The starting design is a 68-residue helical minibinder that lies against a DUF3846 domain-containing protein from Eubacteriales.

Target sequence: MSNENKIRILYVQPGKYPEERFVSNELHPLQQLVGGYMQAVYPWSKDKVALVCNDSGKVDGLPLNRYIEDYDVIAGNFFICGFSVEEFCSLTDKQFRYYEKLFRDPELFLPTPIGIMPMKCTPDQYKRLMQERNTANRGER

Starting binder sequence: SEYVRRRAKEIASDMTGSQKKKFERLIGRIAAKLEPNQQEQILDMFEKHRHKGPKMLIEMAESLLDFF

Structure prediction before any mutation:
């Protein structure tokens, strides 16, 4: 199959730096990125982009990924793509660099009485802290 | 660190003596597990929520320490 239908996206996974991907602009390949049915949201009304995530990510217990200011926390993998005339399309260079910077650092979500608070970290810090918590049995096990 | 101690004292300036000492001790223990940029993020969070009062700030610090 031709690569002519590929779009440039920013791919964001929990605990990792964002990645550039070129993916087929078709239902199944896009669903594979988020691990299920897609939900598209548009948190940045002044920009022609979509944030596409797993439709049931929180219910399915997927790891929390990034906090989106003035919107919500996203669970599981998501991607950012362009949006024009009711279609997904490639990010421009300007859009890609802006959202790559915005989502640069992984986030660890800290529980507090007033809610879950994001703390930026590196992938190594994220991995270490998540492993230490799992093995330390912090009174929950 | 001196920076963490100074910021914790500023955030706790309206607390009573015992609550202030407790908050500062908890922040010190949390900070010991974090790198400087993460310490700043935590301190910024407590400063943002300072208005919620000393009891809430202490509960927040206790929750974070338990997580770490």
């Amino acid at each position: 199959m031709s690569n002519e239908n590929k779009i440039r996206i920013l791919y964001v996974q929990p605990g990792k730096y964002p990645e550039e991907r070129f993916v087929s602009n078709e239902l199944h390949p896009l669903q594979q990125l988020v691990g299920g049915y897609m939900q598209a949201v548009y948190p940045w009304s002044k920009d022609k982009v979509a944030l596409v995530c797993n439709d049931s990510g929180k219910v399915d217990g997927l790891p929390l990924n990034r906090y989106i200011e003035d919107y919500d926390v996203i669970a599981g993998n998501f991607f950012i793509c362009g949006f024009s005339v009711e279609e997904f399309c490639s990010l421009t260079d300007k859009q890609f660099r802006y959202y790559e910077k915005l989502f640069r650092d992984p986030e660890l979500f800290l529980p507090t009485p007033i809610g879950i608070m994001p703390m930026k970290c590196t992938p190594d810090q994220y991995k270490r802290l998540m492993q230490e918590r799992n093995t330390a049995n912090r009174g929950e096990r | 660190s001196e920076y963490v101690r100074r910021r914790a004292k500023e955030i706790a300036s309206d607390m009573t003596g015992s609550q202030k000492k407790k908050f500062e001790r908890l922040i010190g223990r949390i900070a010991a597990k974090l790198e400087p940029n993460q310490q700043e993020q935590i301190l910024d969070m407590f400063e943002k929520h300072r208005h919620k009062g000393p009891k809430m700030l202490i509960e927040m610090a206790e929750s974070l320490l338990d997580f770490f």

The binder meets the target mainly through helices 3 and 4 and the adjoining loops. Its Leu34, Gln38, Gln41 and Ile42 gather around the target's Met119, while its helix 4 runs along the target's Leu108 to Ile114. All structures and outcomes here are computed predictions, untested by experiment.

## Trial 1: Q41L and E59Y

Q41L with E59Y gives a large predicted loss. The binder's Gln41 in helix 3 hydrogen-bonds to the backbone of the target's Lys120. Leucine cannot make this bond and keeps only the contact with target Met119. Tyr59 in helix 4 rests against target Pro113, which glutamate only grazed, but the binder's Ser63 loses its hydrogen bond to target Pro111. Either mutation could be responsible.

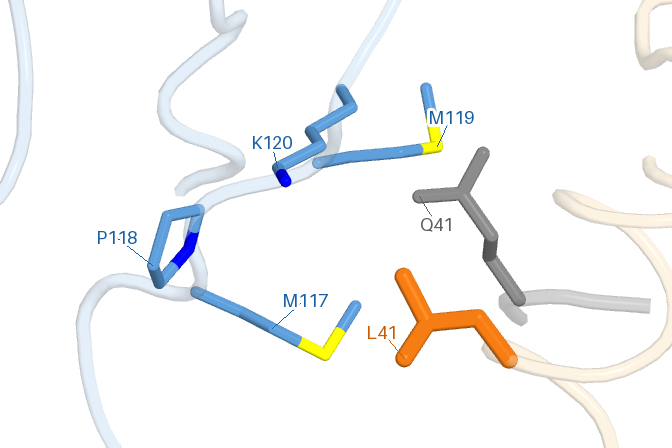
Q41L beside Met119 and Lys120, with the old side chain gray, the new one orange and target residues blue. Dashes in these pictures mark polar contacts in a single prediction; only those that persist from model to model count as bonds in the text.

## Trial 2: E59S and D66Q

With E59S and D66Q, computed binding is essentially unchanged. Ser59 skims the target's Pro113 as glutamate did, and neither residue at binder position 66 holds a steady contact. These two helix 4 charges appear dispensable.

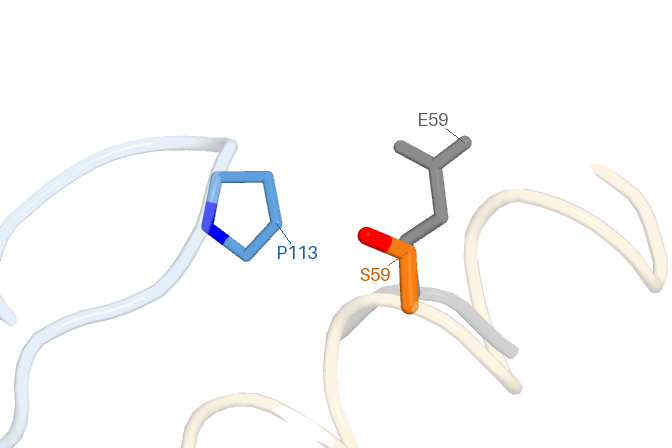
E59S near the target's Pro113.

## Trial 3: Q41M and F68Y

The pair Q41M and F68Y comes out far behind in the prediction. No reliable binding arrangement emerges, so the new contacts are unknown. Methionine lacks the amide that bonded to the target's Lys120, and tyrosine adds a hydroxyl where the binder's terminal Phe68 met the nonpolar target residues Leu110 and Met119. Both are plausible costs.

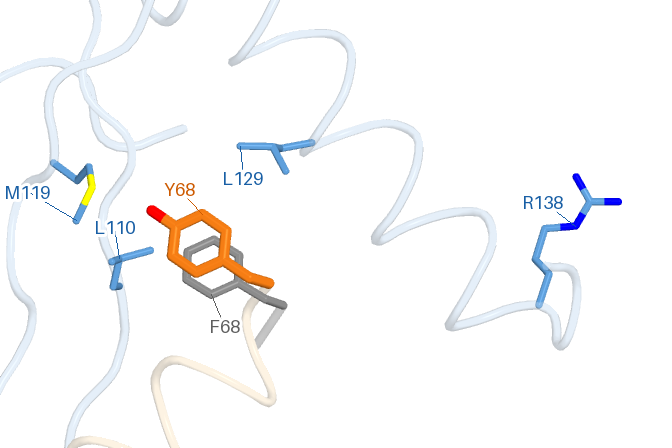
F68Y with the target's Leu110, Met119 and Leu129.

## Trial 4: L34F and E59V

Predicted binding is weaker with L34F and E59V. Phe34, in the loop before helix 3, keeps leucine's contact with the target's Met119 and also reaches Leu129, while Val59 settles against target Pro113. However, the binder's Phe67 loses target Leu108. The added bulk may disturb the fit elsewhere.

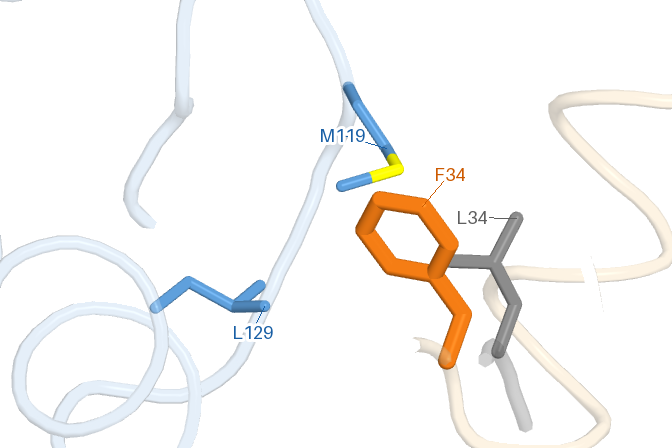
L34F beside the target's Met119 and Leu129.

## Trial 5: F67V and F68E

Computed binding goes down sharply with F67V and F68E. At the end of helix 4, Phe67 spans the target's Leu108, Leu110, Pro111 and Arg133, whereas the smaller valine reaches only Pro111. Glu68 has no lasting contact at all. Stripping both rings from a largely hydrophobic surface probably explains the loss.

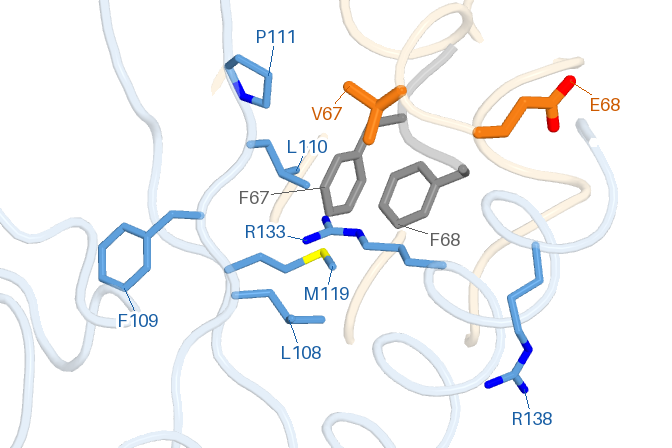
F67V and F68E near the target's Leu108, Leu110, Pro111 and Met119.

## Trial 6: E35K and S63L

E35K and S63L together bring a large predicted loss. The binder's loop residue Glu35 hydrogen-bonds to the target's Gln125, but lysine merely brushes target Thr122. Leu63 lies against target Thr112 and Pro113, yet lacks the hydroxyl that bonded to the Pro111 backbone. Nonpolar contact seems a poor exchange for these hydrogen bonds.

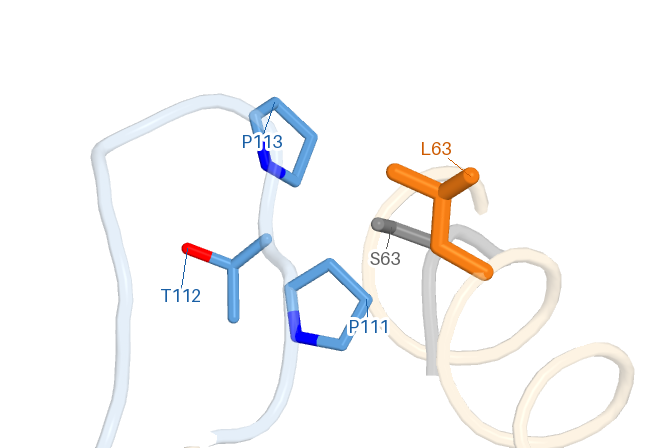
S63L alongside the target's Pro111, Thr112 and Pro113.

## Trial 7: L64E and F68R

Predicted binding is much weaker with L64E and F68R. The model cannot place this variant with confidence. The binder's Leu64 and Phe68 both covered the target's Leu110, and charged replacements are likely unsuitable there because burying them means shedding bound water.

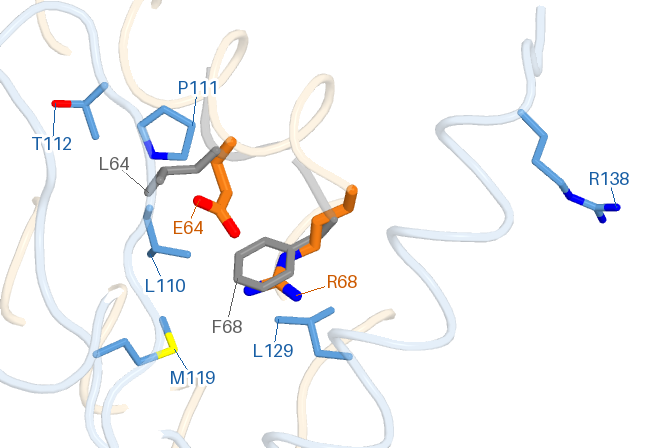
L64E and F68R near the target's Leu110 and Met119.

## Trial 8: E59K and M60F

E59K with M60F comes out level in the prediction. Lys59 remains at the fringe of the target's Pro113. Phe60 in helix 4 keeps methionine's contacts with target Pro113 and Ile114 and adds Thr112, but the binder's His49 and Lys52 lose Ile114. These changes may cancel, and the starting design remains the best design so far.

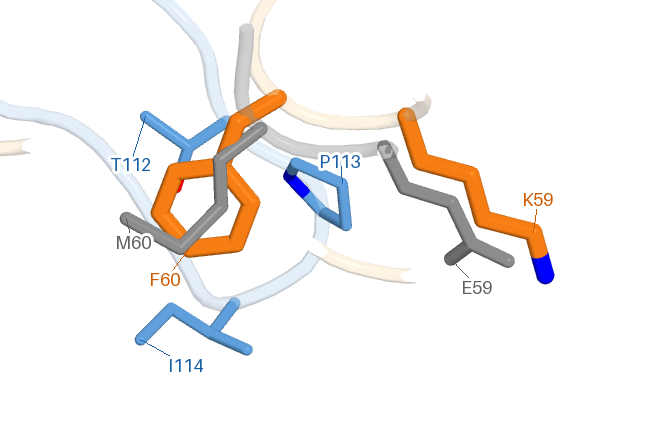
M60F and E59K by the target's Thr112, Pro113 and Ile114.

## Trial 9: Q41G and S63N

For Q41G and S63N, computed binding drops steeply. Gly41 gives up the target's Met119 and Lys120, and glycine also tends to destabilize helices. Asn63 touches target Pro113 in place of bonding to the Pro111 backbone, suggesting that polarity alone cannot reproduce serine's geometry.

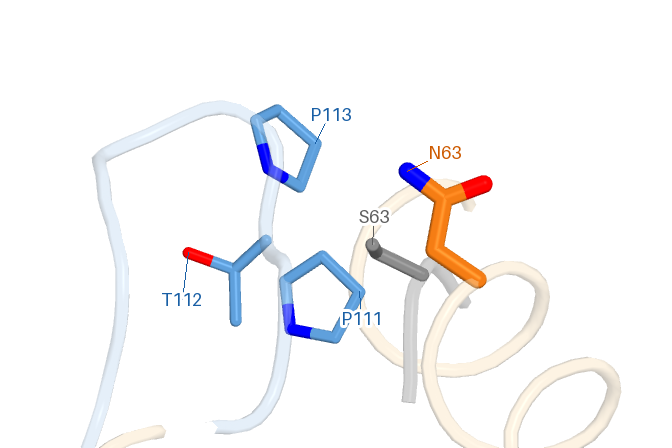
S63N next to the target's Pro111, Thr112 and Pro113.

## Trial 10: K52L and L65D

K52L and L65D yield a predicted gain. Leu52 in helix 3 contacts the target's Ile114, as lysine did, but offers it an uncharged, hydrophobic partner. Binder position 65 has no steady target contact before or after, and aspartate may suit it if it faces water. The credit cannot be divided, and both mutations are carried forward in the best design so far.

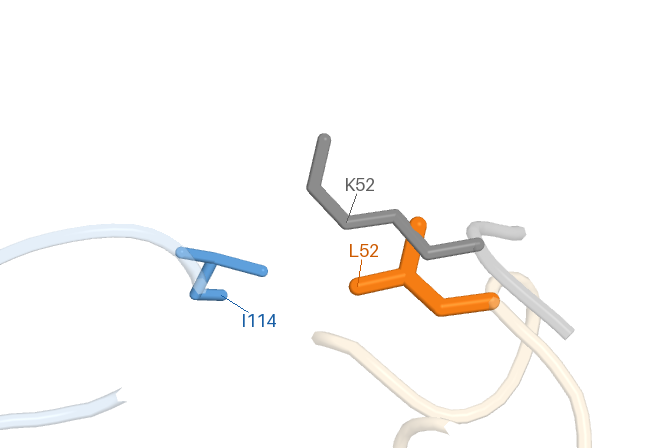
K52L against the target's Ile114.

## Trial 11: K33V and E59Y

Adding K33V and E59Y to that design makes predicted binding weaker. Lys33 in helix 2 only grazed the target's Leu129, while Val33 forms a hydrogen bond to target Arg128 through its own backbone. Tyr59 again leans on target Pro113. These added contacts do not explain the loss.

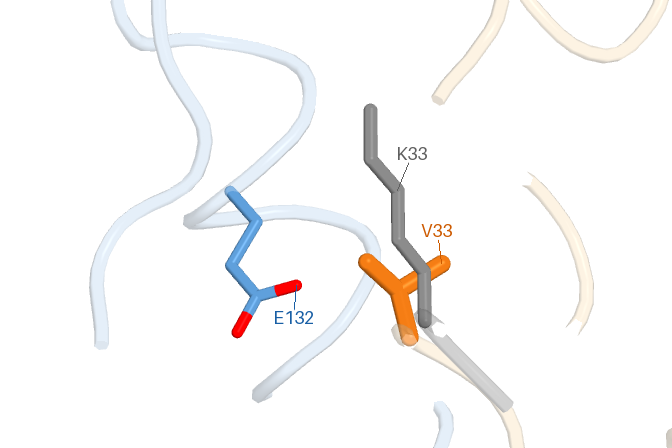
K33V near the target's Glu132.

## Trial 12: E35P and F67L

The variant with E35P and F67L falls far behind in the prediction. In the best design so far, Glu35 both bonds to the target's Gln125 and forms a salt bridge with its Arg128, and proline can do neither. Leu67 retains target Leu110 and Pro111 but loses Leu108 and Arg133, so hydrophobicity may be insufficient without the ring's reach.

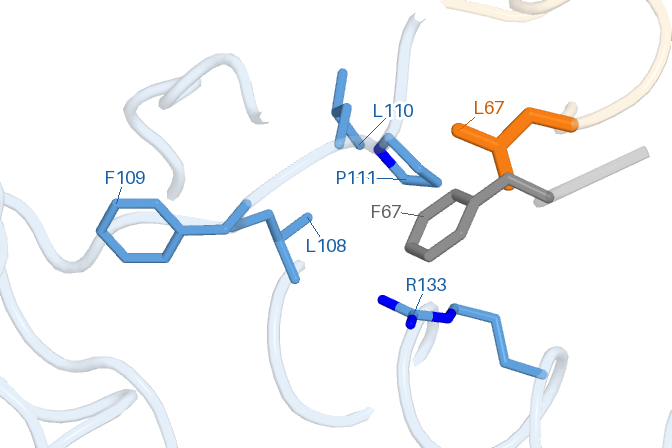
F67L with the target's Leu108, Leu110, Pro111 and Arg133.

## Trial 13: D14E and Q38L

Computed binding goes up with D14E and Q38L. In helix 3, Leu38 gives up glutamine's hydrogen bond to the target's Gln125, but still touches that residue and Met119 and now reaches Cys121. A nonpolar side chain plausibly suits these sulfur-containing neighbors. Binder loop position 14 stays off the interface, making Q38L the likelier cause, though it is not tested alone. Both mutations join the best design so far.

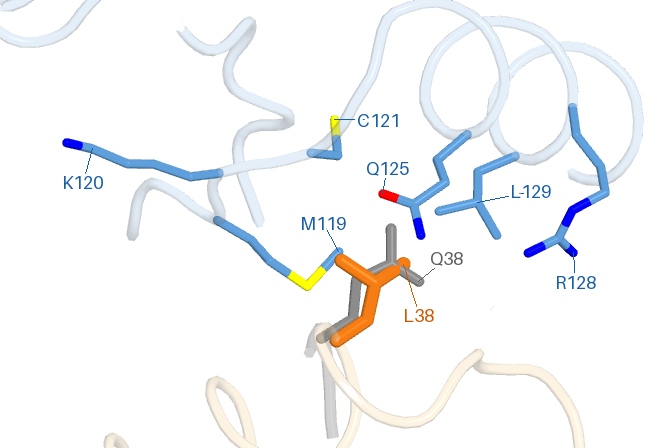
Q38L among the target's Met119, Cys121 and Gln125.

## Trial 14: L38F and I42W

L38F with I42W produces a large predicted loss. Phe38 leaves the target's Met119 and extends toward Lys120 and Thr122, while Trp42 takes over isoleucine's contact with Met119. The binder's Leu34 and Met60 lose target Leu129 and Pro113, respectively. Two large rings a helical turn apart probably crowd the interface.

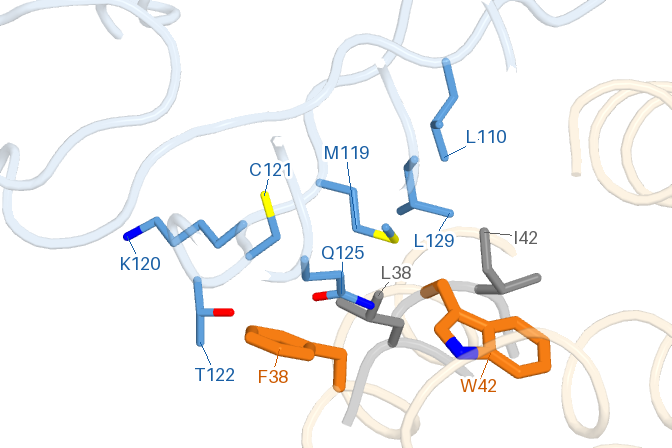
L38F and I42W around the target's Met119, Cys121 and Gln125.

## Trial 15: I27M and G28Y

Predicted binding holds about steady with I27M and G28Y. Neither of these helix 2 positions engages the target before or after mutation, which may be why even a much larger side chain is tolerated.

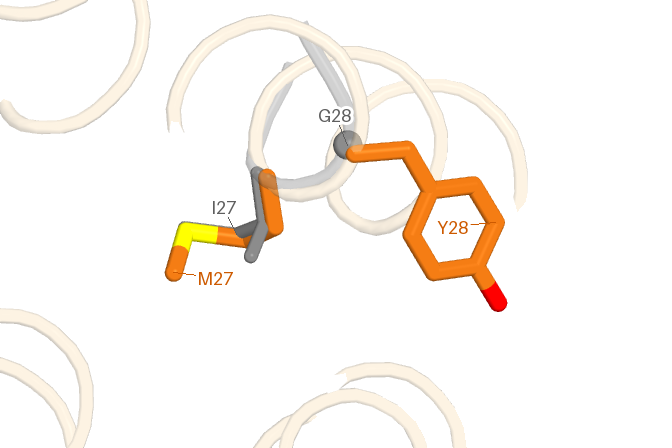
I27M and G28Y, with no target residue close enough to be drawn.

## Trial 16: L34Y and D66K

L34Y and D66K leave computed binding far lower. Tyr34 adds the target's Met119 to leucine's contact with Leu129, but the binder's Phe68 loses target Leu110 and Met119, and its Phe67 loses Leu108. As in trial 4, a ring at position 34 may unsettle the binder's C-terminal end. Lys66 also loses aspartate's faint contact with target Arg133, whose positive charge it shares.

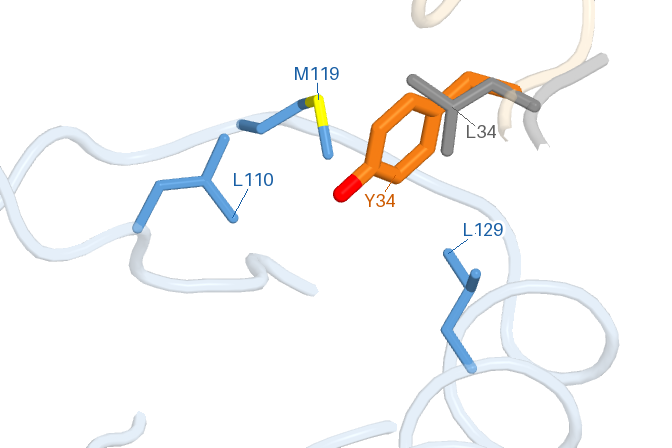
L34Y near the target's Leu110, Met119 and Leu129.

## Trial 17: L38R and F67L

The prediction puts L38R with F67L far behind. There is no dependable model of the bound variant. Arginine would bring a long, charged side chain to where Leu38 met the target's Met119 and Cys121, and leucine at binder position 67 covered less of the target in trial 12. Either could contribute.

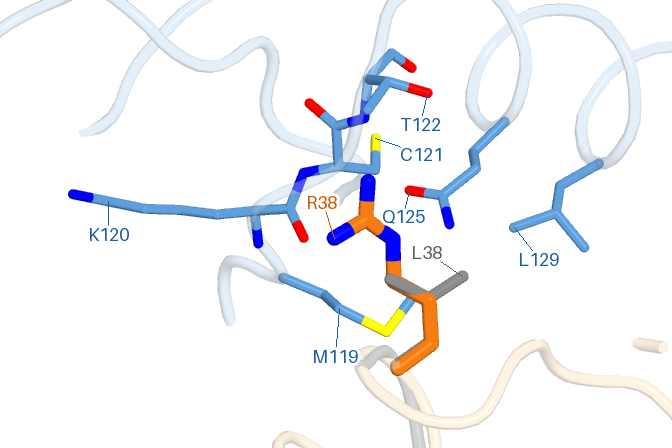
L38R laid onto the earlier design's pose, near the target's Met119, Cys121 and Gln125.

## The final design

The best design overall comes from trial 13 and carries D14E, Q38L, K52L and L65D. Its predicted binding is much stronger than that of the starting design, and its interface is modelled with confidence.

Final binder sequence: SEYVRRRAKEIASEMTGSQKKKFERLIGRIAAKLEPNLQEQILDMFEKHRHLGPKMLIEMAESLDDFF

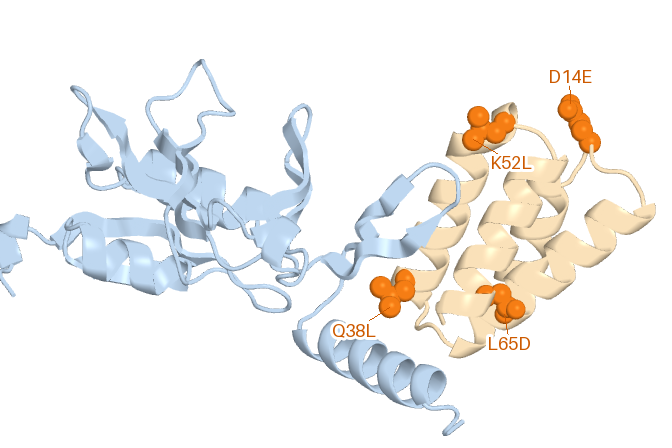
The final complex, with the target pale blue, the binder pale orange and side chains that differ from the start as orange spheres.

## What the target wants

Because mutations come in pairs, preferences at single positions are inferences. The predictions favor a hydrophobic face of well-matched sizes. On the binder, this means leucine at 38 and isoleucine at 42 against the target's Met119, leucine at 34 against its Leu129, and leucine at 52 with methionines at 56 and 60 around its Ile114. The binder's Leu64, Phe67 and Phe68 cover the target's Leu110.

The predictions also favor keeping precisely placed polar groups: binder Glu35 for target Gln125 and Arg128, Gln41 for the Lys120 backbone, and Ser63 for the Pro111 backbone. They disfavor variants that remove these bonds, put rings at binder positions 34, 38 or 42, shrink Phe67, or place charge at 38, 64 or 68. At binder position 59, the polar residues tried appear tolerable as long as they stay at the fringe, while closer contact with target Pro113 brings no predicted benefit.